A glutamate stands out from one helix of the target, a bacterial HEPN domain-containing protein, with an isoleucine and a phenylalanine a turn away. Around it, acidic side chains mingle with aromatic rings and lysines. The binder is a nanobody, numbered sequentially along its chain rather than by an antibody scheme.

Target sequence: MTKDEHIDYWLKSADHDLSAAESLFQAKKYDWCLFIGHLVLEKTLKAIFVCANENKVPPKTHNLVKLAEVSLLGLTDEQKIFLDEVNDFNLETRYPDYKLEYYNSCTKEFTDKYLIKIKEYYKWLKSQIK

Starting nanobody: QVQLQESGGGLVQPGGSLRLSCAASGLTVSKYAMGWFRQAPGKEREFVAMIMGGSGITDYADSVKGRFTISRDNGKNTVYLQMDSLKPEDTAVYYCAAGRGRPFLIYRPSGYDSWGQGTQVTVSS

Structure prediction before any mutation:
């Protein structure tokens, strides 16, 4: 797989997931919408990793802050904090005591506000790829 | 050490306005979730407004939407609550709070690690 094909693989996978997140939002599956929203940013960061690291295989991590660091992105503190907020939407996190609270907190308004920001970050992150 | 100091409370007539301030030291307000809570006599402390550190997302309790606005001035390390169209039911002690910004905990007092001493707001005809 060439570098460009590898980058395209991750970006197409992220686009597919964004469409899934939108469908989940319309179906009122807000916790799943935000879980997939995390994957959109994860896959986009993996594309940036491939670009910045000469087609190396991205790390197997769900931590968006770690992925941004190894992808050589110069993020502001506010951007890193946002990525860390989105990390909480991954159901596979190390904080099982938050799963019930997470489900109960995923209202339409809560989810919509985060989905809007996730889409903004997705577009911005894609723009960092040549 | 983190310190949060509220000010700007007082007595105001219904329909009036107040602006609360929360001056912070020992933390940077732009890096934390900052919230306003209020407590009327005999009631539990309830969520009013919050601003997230990373996303900058703001949200409000339904009872204050359209009337209250949270903002921050990073240069002064201060968070504000602009309260317009005040009603008698807004009478309470208002508290500023700071926390690490866990998105599913920010509507609850348990999501915040540091608290101010409170400022009284009284809306009376």
């Amino acid at each position: 797989m060439t570098k460009d094909e590898h980058i395209d693989y991750w970006l197409k996978s992220a686009d597919h997931d964004l469409s899934a997140a939108e469908s989940l939002f319309q179906a009122k599956k807000y916790d799943w919408c935000l879980f997939i929203g995390h994957l959109v940013l994860e896959k986009t960061l993996k594309a940036i990793f491939v670009c910045a690291n000469e087609n190396k295989v991205p790390p197997k991590t769900h931590n968006l802050v770690k992925l941004a660091e190894v992808s050589l992105l110069g993020l502001t503190d506010e951007q890193k904090i946002f990525l860390d907020e989105v990390n909480d939407f991954n159901l596979e996190t190390r904080y099982p005591d938050y799963k019930l609270e997470y489900y109960n907190s995923c209202t339409k308004e809560f989810t919509d506000k985060y989905l809007i920001k996730i889409k903004e970050y997705y577009k911005w992150l894609k723009s960092q790829i040549k | 050490q983190v310190q949060l100091q509220e000010s700007g409370g007082g007595l105001v007539q219904p329909g009036g306005s107040l602006r609360l301030s929360c001056a912070a030291s020992g933390l940077t307000v732009s890096k934390y979730a900052m919230g306003w809570f209020r407590q009327a006599p005999g009631k539990e402390r309830e969520f009013v407004a919050m601003i997230m550190g990373g996303s900058g997302i703001t949200d409000y309790a339904d009872s204050v939407k359209g009337r209250f606005t949270i903002s921050r001035d990073n240069g002064k390390n201060t968070v504000y609550l602009q309260m317009d169209s005040l009603k008698p039911e807004d009478t309470a002690v208002y508290y500023c709070a700071a926390g690490r910004g866990r998105p599913f905990l920010i509507y609850r007092p348990s999501g915040y690690d540091s608290w101010g001493q409170g400022t009284q707001v009284t809306v009376s005809s």

Every structure and every effect on binding described here is a computed prediction, not a measurement.

That glutamate is E85, and the nanobody's CDR2 meets it with M52, G54 and S55. Nearby, CDR2's I57 lies on target K113, Y114 and K117. In CDR1, K31 pairs with target D77. From CDR3, R102 and R108 form salt bridges with target D88 and E101, while F104 rests among the target's Y98, E101 and Y102. Each round edits the nanobody and is compared with the baseline, the best design so far.

Round 1 makes I57Y, and predicted binding is reduced. The isoleucine lies against target K113, Y114 and K117, but with tyrosine the model cannot place the nanobody reliably. The larger ring may fit poorly in this version of CDR2, though there are no new contacts to judge by. The starting design remains the baseline.

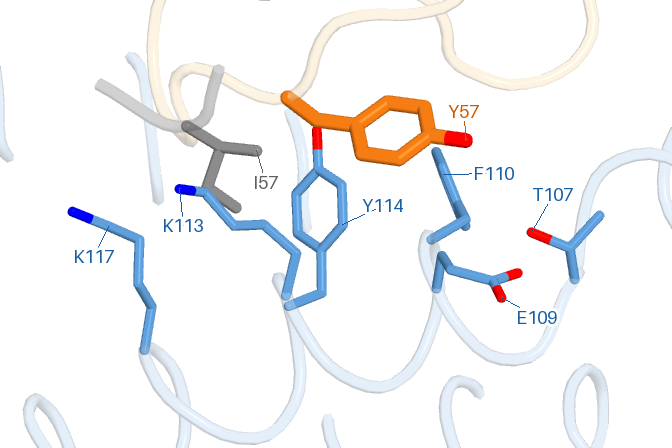
I57Y near target K113, Y114 and K117, with the old side chain gray, the new one orange and target residues blue. The close-ups each come from a single predicted structure, whose polar contacts are dashed; the text counts only contacts that most of the models share.

With P103I in round 2, the nanobody is more likely to bind, by the model. The CDR3 proline touches target D88, F89 and F110. Isoleucine keeps these neighbors, reaches E85 and Y114, and makes a backbone hydrogen bond to D88. Its greater reach and its backbone NH, which proline lacks, plausibly explain the gain. Binder R102 also acquires a salt bridge to target D84. P103I enters the baseline.

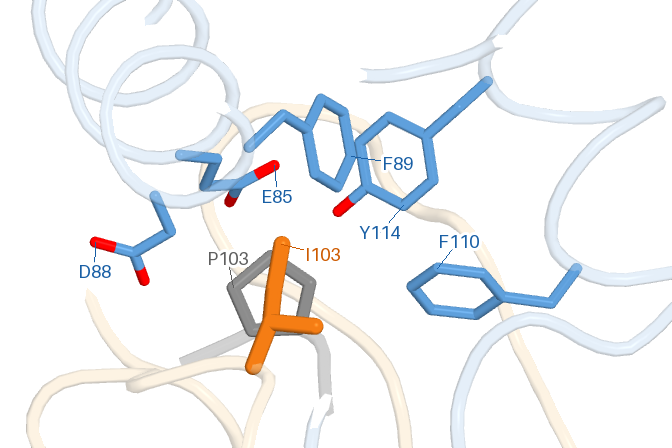
P103I among target E85, D88, F89, F110 and Y114.

Round 3 tries G53A and leaves predicted binding essentially unchanged. The CDR2 glycine only grazes target I81 and E85, whereas alanine makes a backbone hydrogen bond to E85. A methyl group seems to be tolerated, but the new bond brings no clear benefit, and the edit is not kept.

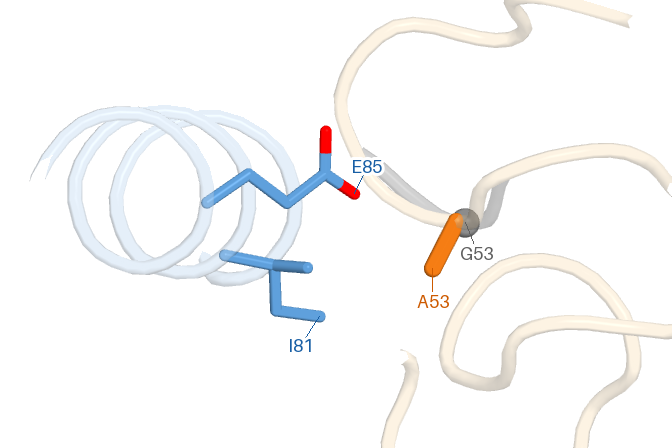
G53A beside target I81 and E85.

Round 4 combines S30R/I57L/Y107R, and predicted binding is reduced. In CDR1, R30 finds a salt bridge with target E78, and L57 adds target F110 to the old isoleucine's partners. However, R107 gives up the tyrosine's contact with target S105, and binder T58 loses its backbone hydrogen bond to K113. No single edit can be blamed, and all are dropped.

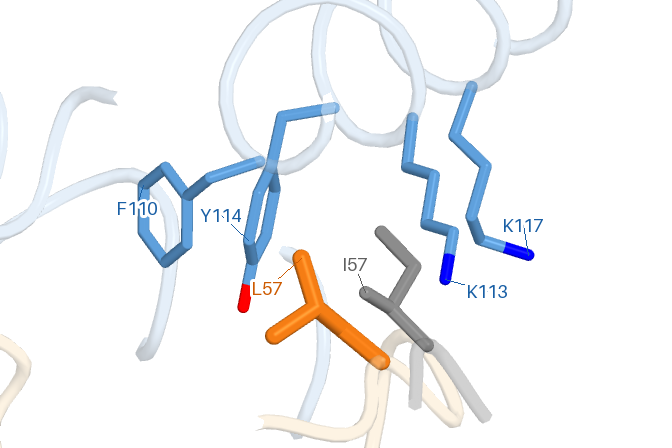
I57L with target F110, K113, Y114 and K117.

G53P/I57Y/Y107S, in round 5, improves predicted binding. Proline settles against target I81 and E85, which glycine hardly reaches. Y57 lies on target F110 and K113, leaving Y114, and S107 has no lasting partner. Proline may both cover the nonpolar I81 and stiffen CDR2, but the credit belongs to the set, which becomes the baseline. The tyrosine that fares poorly in round 1 is accommodated here, so its effect appears to depend on the surrounding sequence.

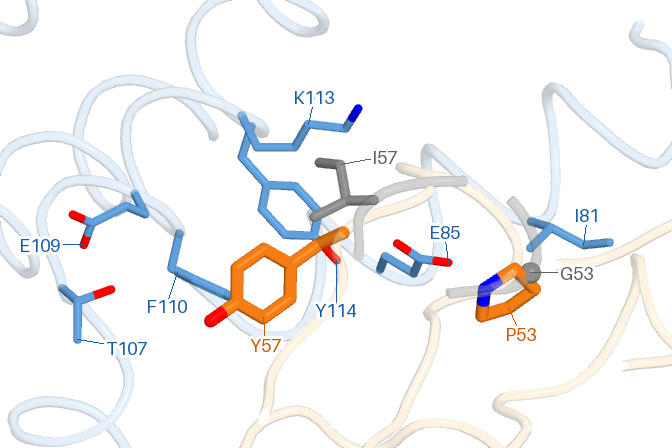
I57Y and G53P with target I81, E85, F110 and K113.

Round 6 brings S55T/I103V/L105F, a variant less likely to bind, by the model. S55 hydrogen-bonds to target E85 and Y114; threonine stays against F82 and Y114 but makes none of those bonds. V103 keeps the isoleucine's contacts, and F105 leans on target Y98 and E101. Binder R102 loses its salt bridges to D84 and D88. The polar losses probably outweigh the added packing, and the baseline stands.

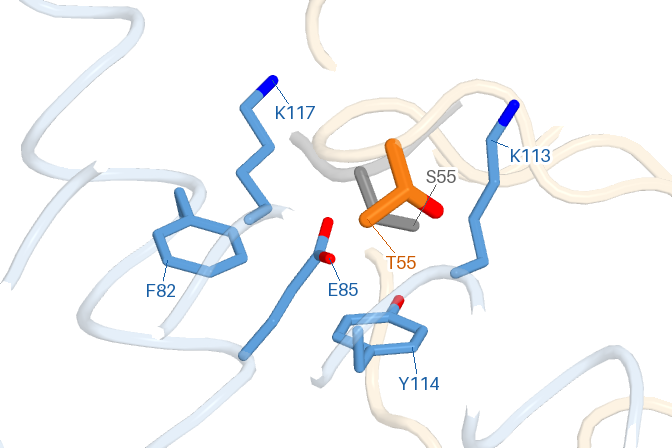
S55T among target F82, E85, K113 and Y114.

Predicted binding is sharply reduced by S30E/S55I/Y57F/L105F in round 7. E30 finds no stable partner, while F57 keeps the tyrosine's neighbors and adds target E109, and F105 rests on Y98. I55 touches target F82, Y114 and K117 but loses the serine's hydrogen bonds, and binder P53 slips off E85. A loosened hold on that glutamate is a plausible cause, although the edits cannot be separated. None is kept.

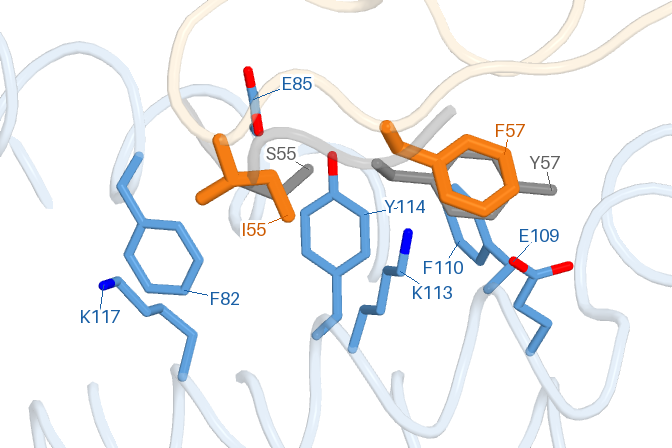
S55I and Y57F with target F82, E85, F110, K113 and Y114.

Round 8 makes K31N, with predicted binding about the same. Asparagine keeps the lysine's contact with target I81 but loses the salt bridge to D77. That charge pair seems to contribute little, perhaps because water competes for it. The baseline retains K31.

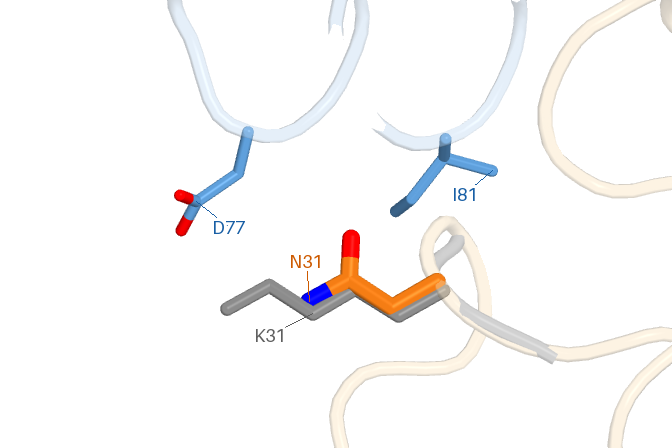
K31N beside target D77 and I81.

G54K, in round 9, leaves the nanobody far less likely to bind, by the model. Glycine hydrogen-bonds to target E85 through its backbone, and with lysine no dependable binding position emerges. A positive charge might seem suited to this acidic helix, but the loop may need glycine's small size or unusual backbone freedom. The edit is discarded.

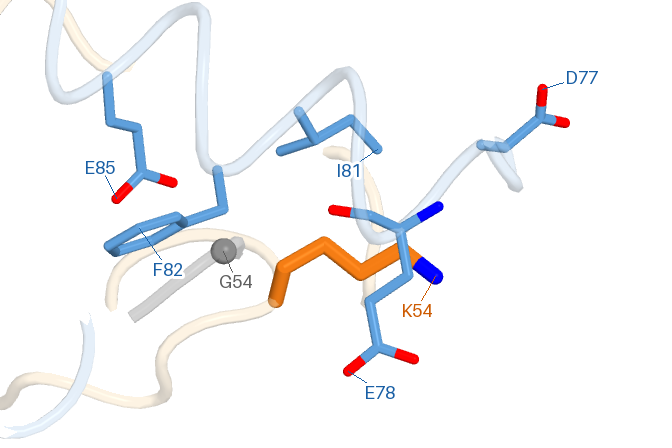
G54K near target E78, I81, F82 and E85, with the variant laid onto the earlier design's pose.

In round 10, P53S/G54D/Y57L greatly reduces predicted binding. The edits replace CDR2 residues that contact target I81, E85, F110 and K113, and the modelled complex becomes too uncertain to read. Aspartate could be repelled by E85, but since lysine also fares badly there, the loss of glycine is the simpler suspect. The baseline is unchanged.

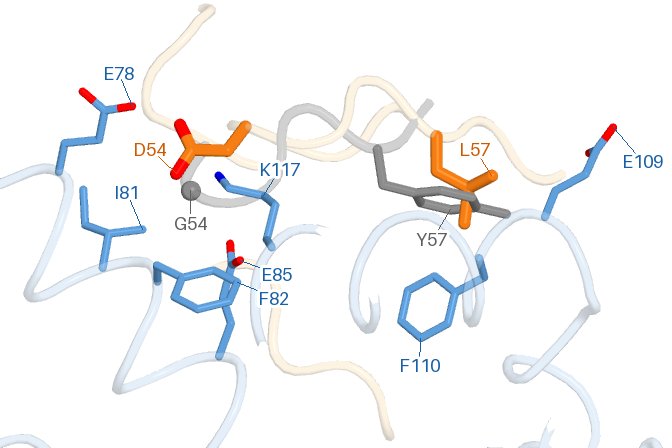
Y57L and G54D with target I81, F82, E85 and F110.

Round 11 tests M52R, and predicted binding is again much reduced. Methionine lies against target E85, while arginine only brushes E85, F110 and Y114 and forms no salt bridge. Binder P53 loses E85 and S55 loses F82, despite a new pairing of binder R100 with target D84. The longer, charged side chain seems to unseat CDR2, so M52 stays.

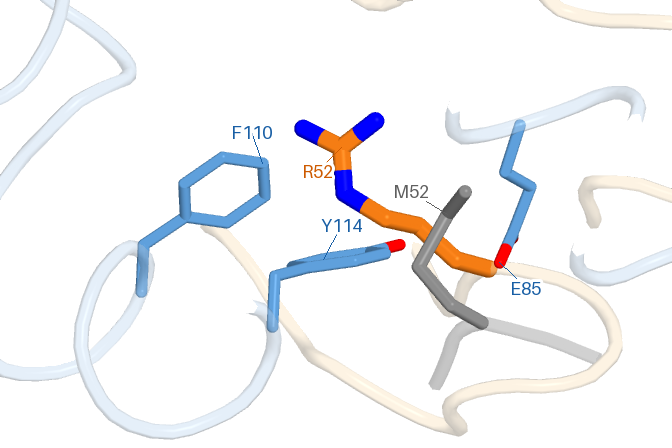
M52R near target E85, F110 and Y114.

The round 12 variant, S55T/G56S/F104L, is much less likely to bind, by the model. T55 keeps a hydrogen bond to target Y114 but none to E85, and S56, like the glycine, hardly meets K113. In CDR3, leucine touches the target's E101 and Y102 but gives up the phenylalanine's contacts with L91, Y95 and Y98. Losses in either loop could be responsible, and the set is dropped.

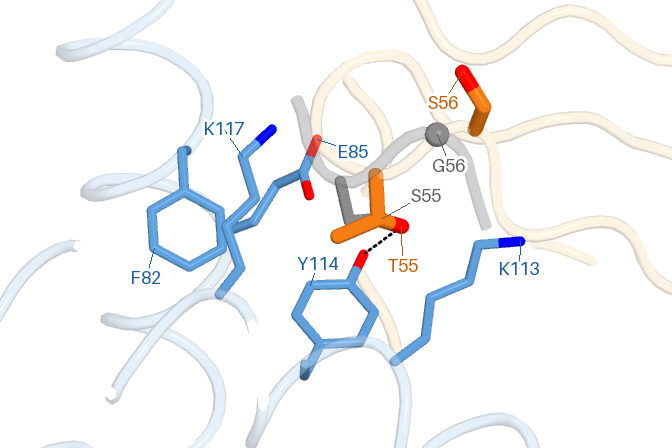
S55T and G56S with target F82, E85, K113 and Y114.

Round 13 introduces G54L/S55R/R102K, and predicted binding is heavily reduced. The old residues bond to target E85, Y114, D84 and D88; the variant cannot be positioned with any assurance. Crowding at E85 would fit the other glycine replacements, but this round says little about lysine at 102. The baseline holds.

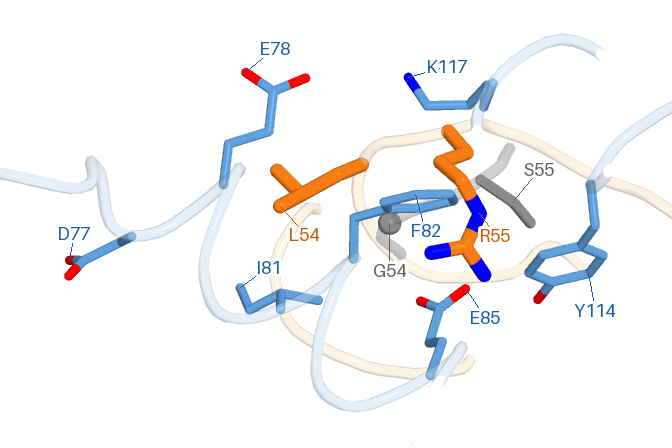
S55R and G54L near target I81, F82, E85 and Y114, with the variant laid onto the earlier design's pose.

With Y32W/R102Y/F104R/S107R in round 14, predicted binding is improved. R104 keeps the phenylalanine's packing on target Y98 and E101 and adds a salt bridge to E92, a good match for arginine's long stem and charged tip. The binder's new Y102 rests on target D88, while binder R100 takes over the salt bridges to D84 and D88. Neither W32 nor R107 holds a steady contact, and S55 loses its side-chain bond to E85 but keeps the backbone one. Better pairing with the acidic patch may explain the gain, though no edit is isolated. The whole set joins the baseline.

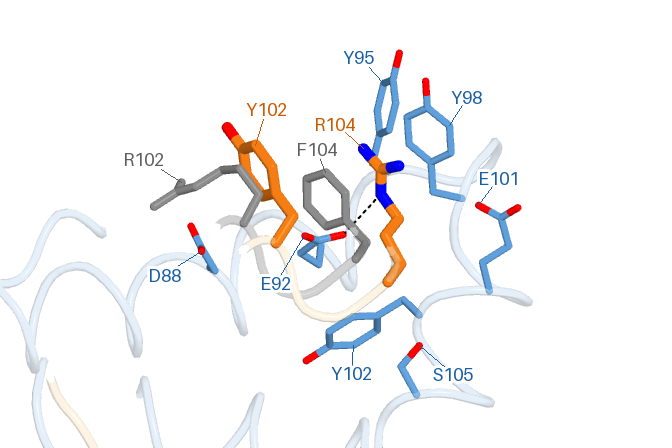
F104R and R102Y with target D88, E92, Y98 and E101.

G54Q, in round 15, makes the nanobody far less likely to bind, by the model. Glutamine retains the backbone bond to target E85, adds one to K117, and touches E78, I81 and F82. Yet binder S55 loses F82 and its backbone bond to E85, and Y57 leaves K113. A side chain at 54 appears to gain contacts by displacing its neighbors, so glycine remains.

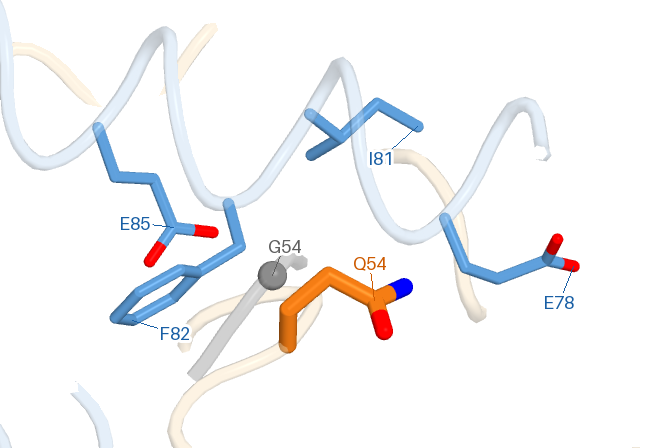
G54Q among target E78, I81, F82 and E85.

Round 16 applies P53A/Y102F/R108Y, and predicted binding is strongly reduced. Alanine scarcely reaches target I81 and E85, where proline sits snugly, and F102 largely withdraws from target D88. Y108 forfeits the arginine's salt bridge to E101 and finds no substitute. Each edit thins the interface, so the loss may be shared, and none is adopted.

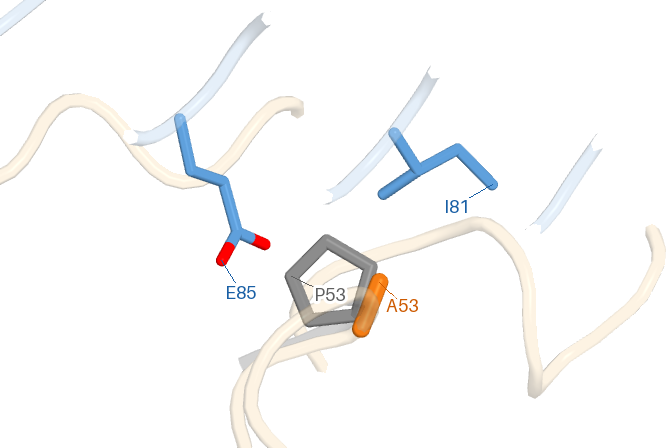
P53A beside target I81 and E85.

The best design is the round 14 baseline, which differs from the start by Y32W/G53P/I57Y/R102Y/P103I/F104R/Y107R. It is far more likely to bind than the starting nanobody, by the model, and its interface is predicted with confidence.

Final nanobody: QVQLQESGGGLVQPGGSLRLSCAASGLTVSKWAMGWFRQAPGKEREFVAMIMPGSGYTDYADSVKGRFTISRDNGKNTVYLQMDSLKPEDTAVYYCAAGRGYIRLIRRPSGYDSWGQGTQVTVSS

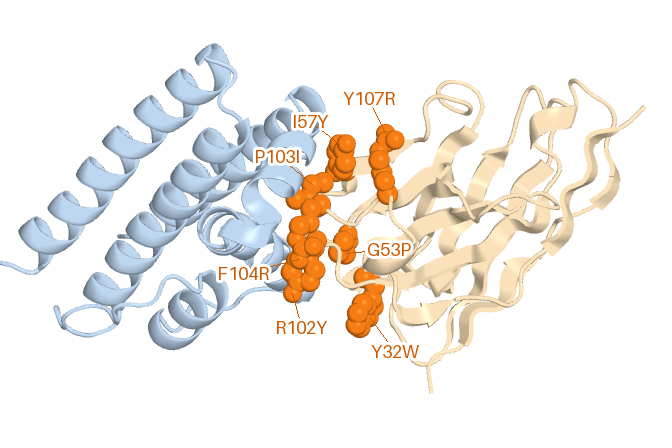
The whole final complex, with the target pale blue, the binder pale orange and side chains that differ from the start as orange spheres.

The predictions favor a compact CDR2 fitted around target E85: methionine at binder position 52, proline at 53 against target I81, glycine at 54, and serine at 55, whose backbone bonds to E85 and whose hydroxyl meets Y114. Target F110 suits nonpolar surface, supplied by the binder's I103 and, in the right context, Y57. Along the acidic patch, the favored CDR3 offers R100 to target D84 and D88, R104 to E92 and R108 to E101, with its own Y102 resting on D88. Of these substitutions, only isoleucine at 103 improves predicted binding as a lone edit; the rest are supported in combination.

The predictions argue against replacing the binder's G54 or putting arginine at 52, and every variant with a larger residue at 55 also fares worse. The salt bridge to target D77 appears dispensable. Above all, avoid adding bulk or charge around E85 that pushes CDR2 out of its seat.